Engineer: The target is a cysteine methyltransferase from candidate phyla bacteria, possibly a single domain of it: MKDALARPIVLDLVGQIPKGKVSTYLEVAQAAGAHPRQVGRILHTNTNPERYPCHRVVHADGRTAAGYVFGGPGKQQARLKAEGVTFLGEKVKLRQYLFCFPLEKVKR

The starting binder is a nanobody, numbered sequentially along its chain: QVQLQESGGGLVQAGGSLRLSCTASGRTSSIQIMGWFRQAPGKEREFVATVILSSGVTDYADSVKGRFTISRDNAKNTVYLQMNSLKPEDTAVYYCAATADGGDYHLDEYDYWGQGTQVTVSS

Modelled complex:
Amino acid sequence: MKDALARPIVLDLVGQIPKGKVSTYLEVAQAAGAHPRQVGRILHTNTNPERYPCHRVVHADGRTAAGYVFGGPGKQQARLKAEGVTFLGEKVKLRQYLFCFPLEKVKR
Amino acid sequence: QVQLQESGGGLVQAGGSLRLSCTASGRTSSIQIMGWFRQAPGKEREFVATVILSSGVTDYADSVKGRFTISRDNAKNTVYLQMNSLKPEDTAVYYCAATADGGDYHLDEYDYWGQGTQVTVSS
């Protein structure tokens, strides 16, 4: 899937992640029918963090993203903590905070 | 805890084809994503191709789209890179890479790396 086709799908999915929850690059990619590398590229170009809260997307092990576009992993951690997400060391406890996307019909 | 072994490199004339293989061993059930990177002499390592093992979804560098195909055989813990229409600029050491946790791939290194296999494309 080309990045231009994936972009609106990925951003819409990220917009669904509620305050106080997280998803991962792999989870967003699978829900979008995209690759995690594509998700990373798309989120790195995000210009609307209020509508598309990319700070809520972390690594599959719960680490914050080195490439978080709005100030790096420390800023991402601070934003998640402000939303009530707790960390064990540098990692989000994914079992407690992971948001599952609802099953959708096959995308067109 | 995961070991990656590449094979299939060699010398080929421009326009030719090669197929690289990478077999994972050890704690392979935790690997979610495998791929290929390459490094030419005097250049930085660059991304080539990657695949999600569970779904088969792929991504490619623009420089190889339409010429290279990554595929997987999960029963053998193996990924392949079919390289067609090879050019002298494809000359590099090709590294297999894998990640156990599915992290941020545009800025992170993969967790596990092979030792590399040389591909040389003569004009």

What does the site look like?

Analyst: Every structure and binding outcome here is a computational prediction, not a measurement. The site includes the target's helical L26, P36, R37, G40, R41 and H44, with loop residues A34, H35, H59, A60, D61, R63, A66 and G67.

In the binder's CDR1, Q32 rests on L26, and I33 on H35 and P36. From CDR2, T50, I52, V57 and D59 surround the target's H35, with D59 also pairing with R37 and R41. Framework F47 lies against R37, while CDR3 places D101 on A60 and D104 on H59.

Engineer: That design is the current lead, then. What happens with V51→N and D59→L in CDR2?

Analyst: This mutant is a far poorer predicted binder, with no reliable pose. V51 only grazes the target's H35, but D59 forms salt bridges with R37 and R41. Leucine cannot make those, which is the likelier cause, though the substitutions are not separated.

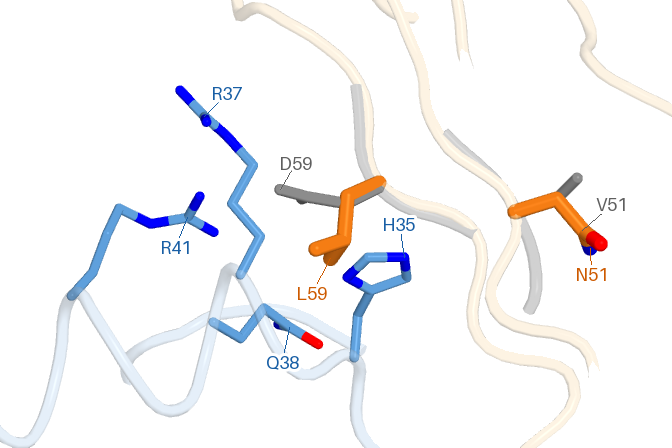
D59→L and V51→N overlaid on the lead's pose near target H35, R37 and R41, with old side chains gray, new ones orange and target residues blue. Dashes in these pictures mark polar contacts in a single prediction; the description keeps to bonds found in a majority of the models.

Engineer: And T50→V with I52→N, in the same loop?

Analyst: They are predicted to destabilize the complex greatly, leaving its arrangement uncertain. Valine lacks the hydroxyl that T50 can use to hydrogen bond with the target's H35. Asparagine puts a polar amide where I52 covers H35 and P36. Either change could be responsible.

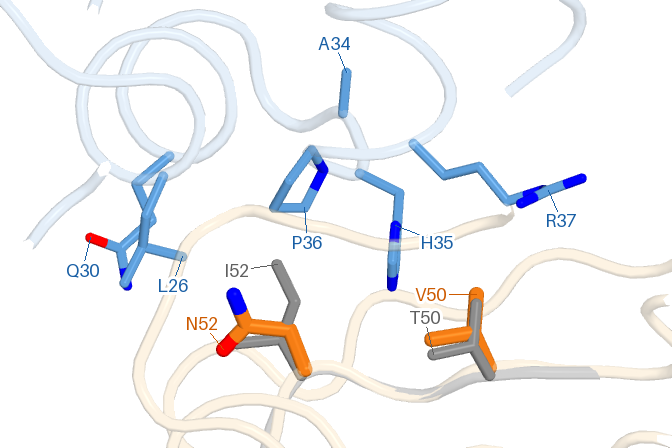
I52→N and T50→V overlaid near target H35 and P36.

Engineer: What about I33→V alone, in CDR1?

Analyst: It is predicted to weaken binding, and the pose becomes unreliable. I33 sits against the target's H35 and P36. Valine is just one carbon smaller, so the fit there seems to depend on the full reach of isoleucine.

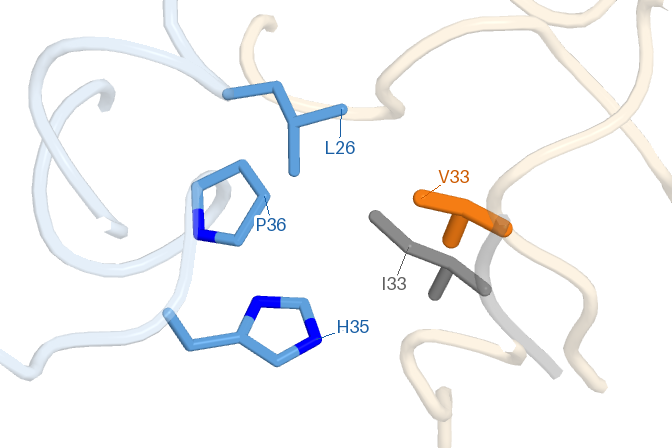
I33→V beside target L26, H35 and P36.

Engineer: How does D59→M fare alongside Y105→W in CDR3?

Analyst: The pair is computed to be highly unfavorable, with no trustworthy placement. Methionine removes the charge facing the target's R37 and R41, while Y105 only brushes R37 to begin with. The lost salt bridges could explain the result, so it says little about tryptophan itself.

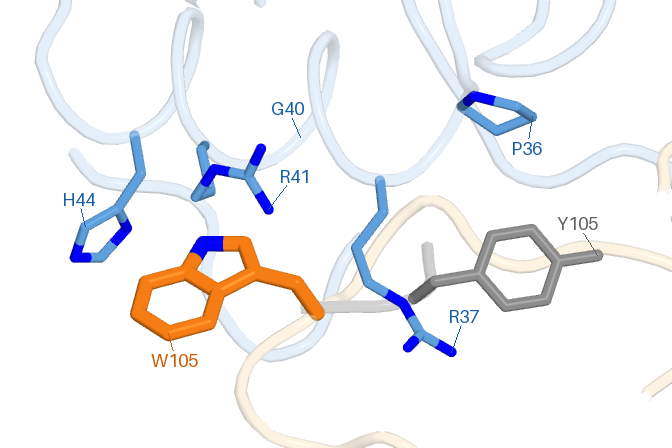
Y105→W near target R37, G40, R41 and H44.

Engineer: Suppose CDR3 takes D101→T and L107→Y.

Analyst: That makes a much poorer predicted binder, whose position is unresolved. D101 lies on the target's A60, near R63, and threonine gives up its charge and alters its shape. L107 has no consistent contact, so the contacts cannot explain any effect of tyrosine.

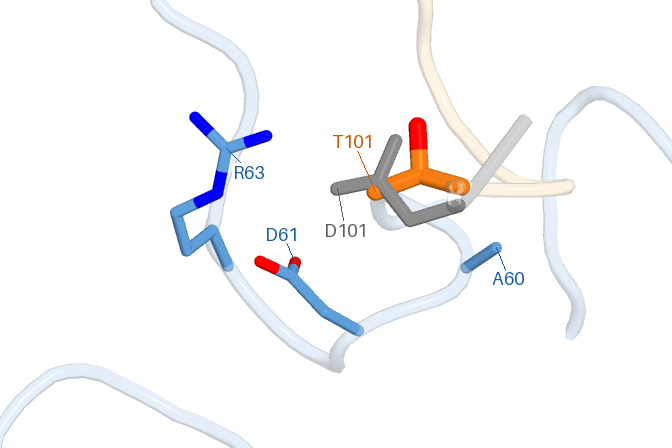
D101→T overlaid near target A60, D61 and R63.

Engineer: What of I33→F with D101→Q?

Analyst: Together they are predicted to be strongly deleterious, and no dependable pose emerges. A phenyl ring may crowd the target's H35 and P36, while glutamine brings a longer, neutral side chain to A60. Since CDR1 and CDR3 both change, the blame cannot be assigned.

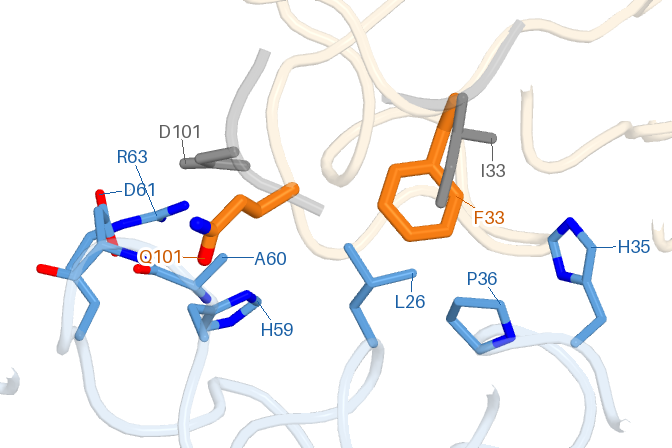
D101→Q and I33→F overlaid near target H35, P36, A60 and R63.

Engineer: And T58→H in CDR2 with D101→R?

Analyst: This is predicted to weaken binding sharply, with the docking left in doubt. T58 hardly meets the target's H35. Arginine at 101 reverses the charge and adds length beside A60, where it may be repelled by the target's R63.

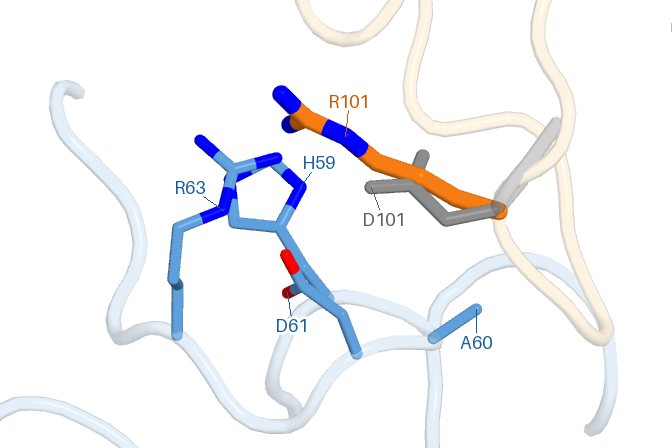
D101→R overlaid near target A60, D61 and R63.

Engineer: What do T50→K and D59→N do?

Analyst: They are predicted to destabilize the complex severely, and the mutant has no convincing pose. Asparagine keeps roughly the shape of D59 but cannot form its salt bridges. Lysine replaces the small partner of the target's H35 with a long cation near R37. Both plausibly suit this basic patch badly.

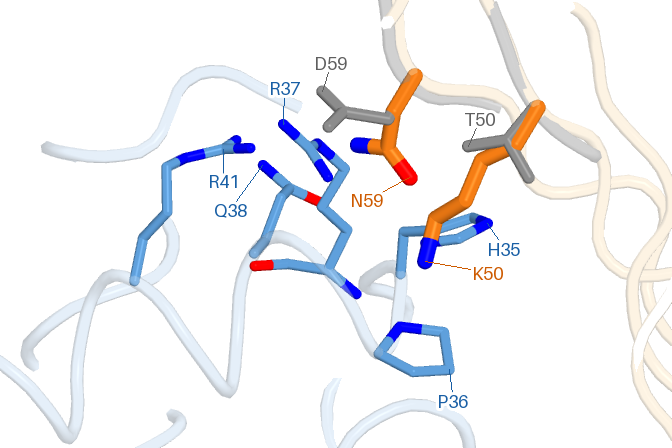
D59→N and T50→K overlaid near target H35, R37 and R41.

Engineer: How about D101→E by itself?

Analyst: It is computed to be unfavorable, again without a settled pose. The charge is preserved, and the side chain grows by one methylene. That suggests the spot beside the target's A60 needs the short reach of aspartate, and that charge alone is insufficient.

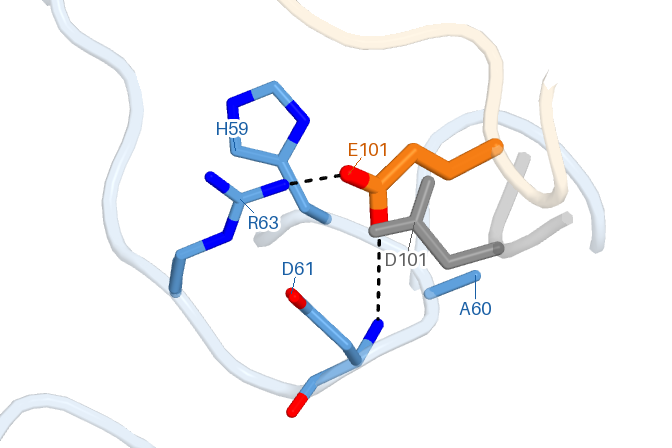
D101→E beside target H59, A60, D61 and R63.

Engineer: What comes of V57→T in CDR2 with G102→W in CDR3?

Analyst: A far poorer predicted binder results, with an uncertain orientation. Threonine swaps a methyl for a hydroxyl where V57 meets the target's A34 and H35. G102 makes no lasting contact, but tryptophan may be too bulky for that part of the loop. Neither explanation is isolated.

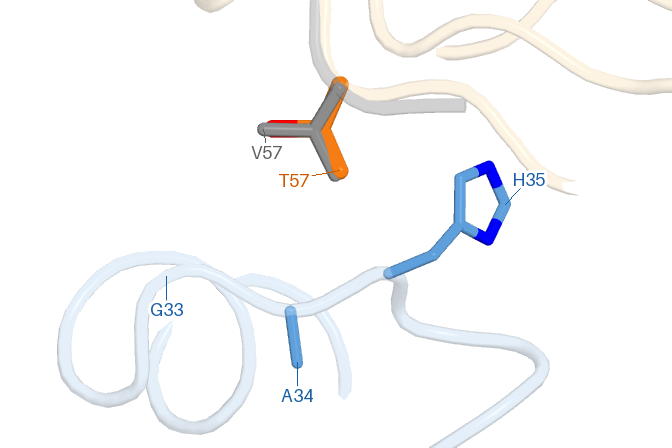
V57→T overlaid near target G33, A34 and H35.

Engineer: And D101→P on its own?

Analyst: Proline is predicted to be very deleterious, and the binder cannot be placed reliably. It removes the carboxylate beside the target's A60, lacks a backbone NH and restricts the loop's angles. It may therefore disturb the shape of CDR3 as well as the local contact.

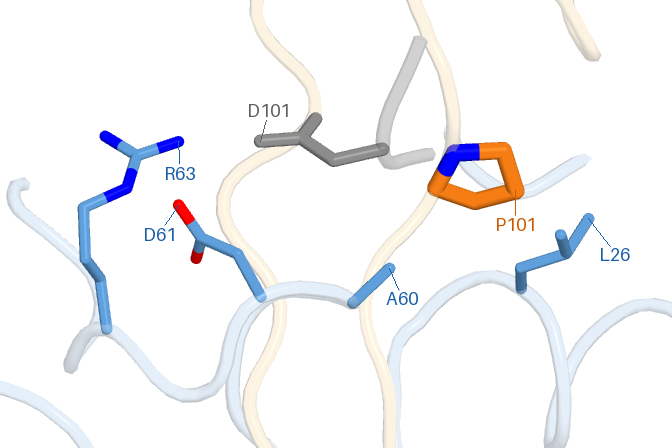
D101→P overlaid near target A60, D61 and R63.

Engineer: What does H106→Y do in CDR3?

Analyst: It is predicted to strengthen binding. H106 merely skims the target's R37, whereas Y106 lies against H44 and hydrogen bonds to it. The binder's D104 also gains a hydrogen bond to the backbone of G67. The longer ring with its hydroxyl apparently reaches a partner that histidine misses. This mutant becomes the current lead.

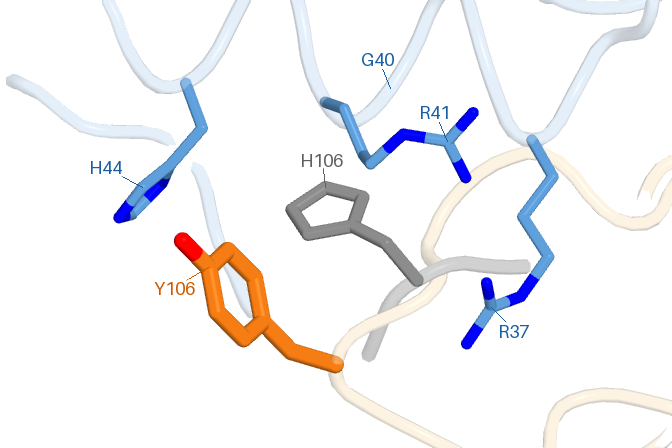
H106→Y near target R37, G40, R41 and H44.

Engineer: With Y106 in place, what about Q32→L and G103→D?

Analyst: The combination is computed to be very unfavorable, and the pose moves. L32 scarcely reaches the target's L26, on which Q32 rests. G103 lightly touches Y25, P36, R37 and G40, but D103 keeps no regular contact. The binder's D101 loses its packing and backbone hydrogen bond at A60, and D104 its bond to the A66 backbone. Perhaps position 103 has no room for a side chain, though L32 may contribute.

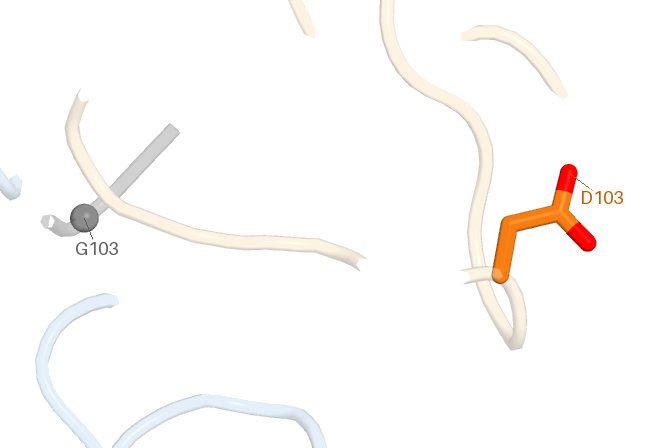
G103→D, with the old binder overlaid on the new pose and no target residue close enough to draw.

Engineer: And D101→M with G102→H?

Analyst: They are predicted to weaken binding greatly, leaving no credible pose. In the current lead, D101 hydrogen bonds to the backbone of the target's A60, which methionine's side chain is ill suited to do. Histidine may also be awkward where G102 grazes P36 and R37.

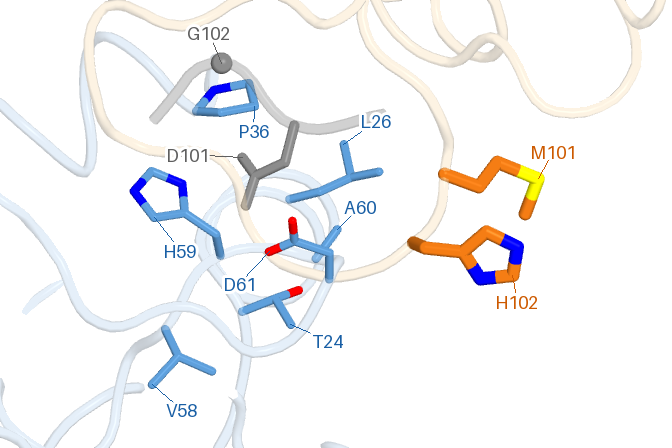
D101→M and G102→H overlaid near target P36, H59 and A60.

Engineer: How do D59→Y and D104→H fare?

Analyst: This mutant is a much poorer predicted binder, with unresolved geometry. Tyrosine cannot replace the salt bridges to the target's R37 and R41. D104 contacts H59 and hydrogen bonds to the backbone of A66 and G67, which a histidine ring may not manage. Either loss could matter.

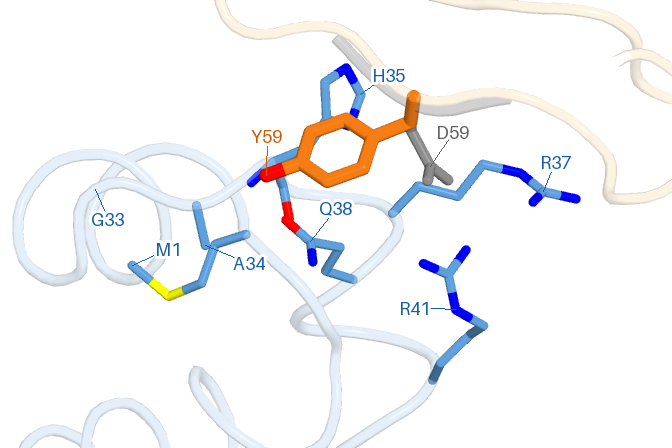
D59→Y overlaid near target H35, R37 and R41.

Engineer: What about V51→H with D59→T?

Analyst: The pair is predicted to destabilize the complex substantially, and its pose is doubtful. V51 is peripheral to the target's H35, so contacts say little about histidine there. Threonine is polar but neutral, presumably leaving R37 and R41 short of a charged partner.

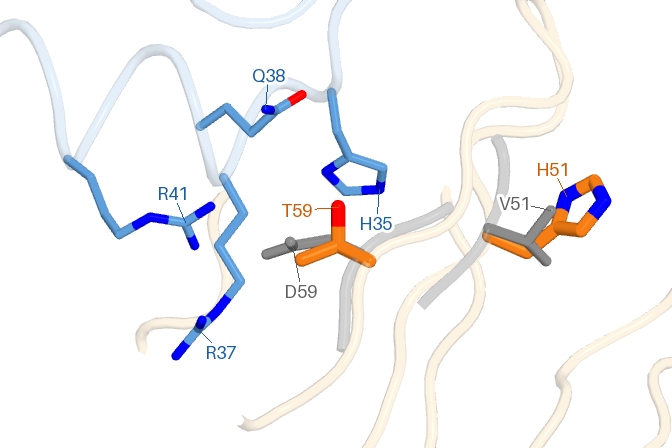
D59→T and V51→H overlaid near target H35, R37 and R41.

Engineer: And D59→S alone?

Analyst: It is predicted to be strongly deleterious, with no secure placement. This isolates the position: small, polar serine does not stand in for aspartate at the target's H35, R37 and R41. Every replacement so far removes the negative charge, making the salt bridges the probable common factor.

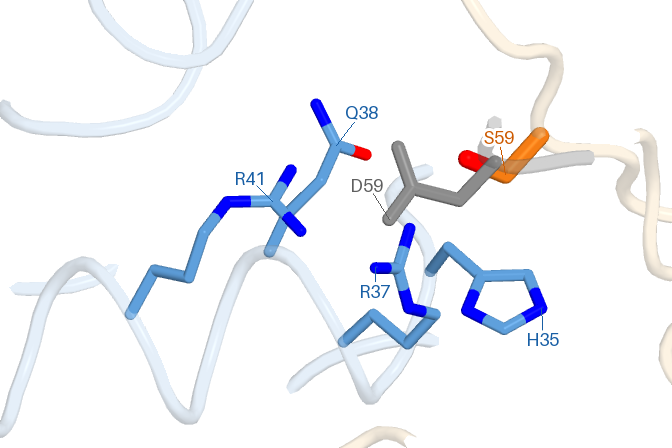
D59→S beside target H35, R37, Q38 and R41.

Engineer: What happens with I52→L and G102→D?

Analyst: These give a better predicted binder. Residue 52 stays hydrophobic but trades the target's H35 and P36 for L26. Where glycine hardly touches, D102 nestles against Y25, L26, P36 and H59, hydrogen bonding to H59 and the backbone of L26 and A60.

Elsewhere, the binder's Y106 gains contact with A66, and D101 gains a salt bridge with R63, although it nears the like-charged D61 and stops packing on A60. D104 loses its bonds to the A66 and G67 backbone. A compact hydrogen bond acceptor at 102 plausibly drives the gain, but L52 may share the credit. Both carry forward into the current lead.

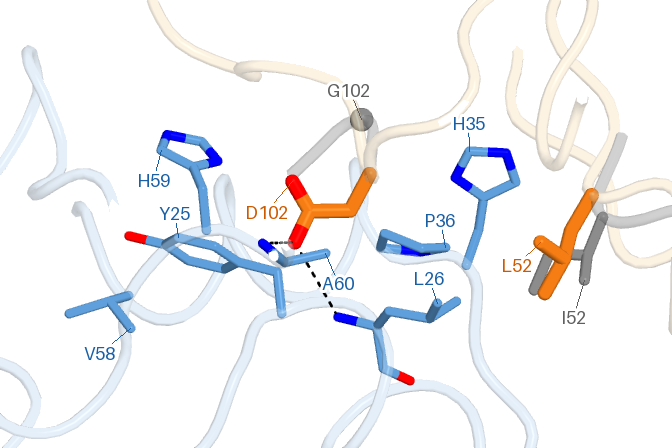
G102→D and I52→L near target Y25, L26, P36, H59 and A60.

Engineer: And Q32→N with Y105→W?

Analyst: They are predicted to stabilize the complex, and both are kept. N32 settles against the target's L26, which Q32 by now only brushes. Y105 already covers R37, G40 and R41; W105 extends that to H44 and hydrogen bonds to the G40 backbone, as its broad ring and indole NH allow. The binder's D101 regains packing on A60, while D102 loses its bond to that residue's backbone.

The two substitutions' shares are unknown. Still, the earlier result for Y105→W with D59→M now looks more attributable to losing D59.

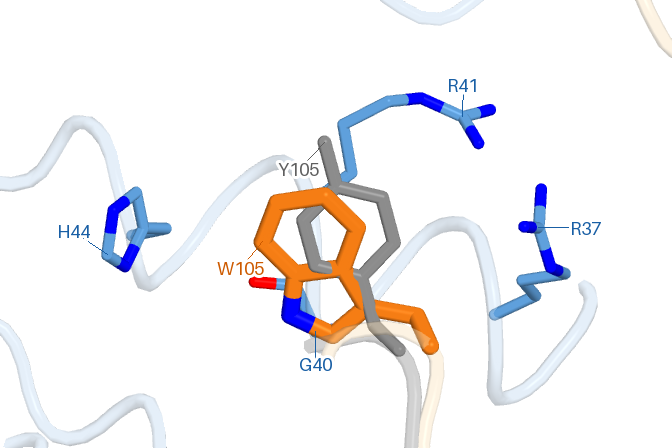
Y105→W against target R37, G40, R41 and H44.

Engineer: Which design is best overall?

Analyst: That mutant, carrying Q32→N, I52→L, G102→D, Y105→W and H106→Y. It is a far better predicted binder than the start, with a confidently modelled interface: QVQLQESGGGLVQAGGSLRLSCTASGRTSSINIMGWFRQAPGKEREFVATVLLSSGVTDYADSVKGRFTISRDNAKNTVYLQMNSLKPEDTAVYYCAATADDGDWYLDEYDYWGQGTQVTVSS

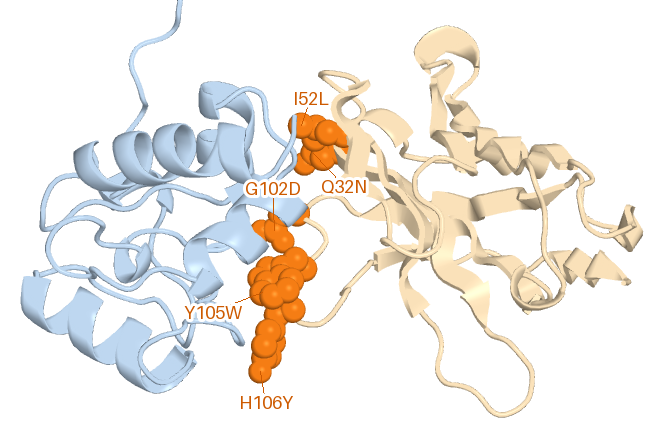
The final complex, with the target pale blue, the binder pale orange and the side chains that differ from the start as orange spheres.

Engineer: So what does this target want from a binder?

Analyst: The predictions favor acids facing its arginines. The binder's D59 pairs with R37 and R41, and D101 with R63 while hydrogen bonding to the A60 backbone. In the final model, D108 and E109 also pair with R37 and R63 respectively, though neither is varied. The target's H59 is met by D102 and D104.

Around the target's H35 and P36, they favor a snug, largely aliphatic surface: I33, L52, now resting on P36, and V57, with T50 supplying a hydrogen bond. N32 covers L26. Along the helix from R37 to H44, they favor large aromatics with a polar group, W105 and Y106, the latter ending up against H44, A66 and G67.

The clearest things to avoid are losing the charge at 59, lengthening D101 or replacing it with proline, and shortening I33. Large rings at 102, a side chain at 103 and changes to T50 or D104 also look unfavorable, but that evidence comes only from paired substitutions.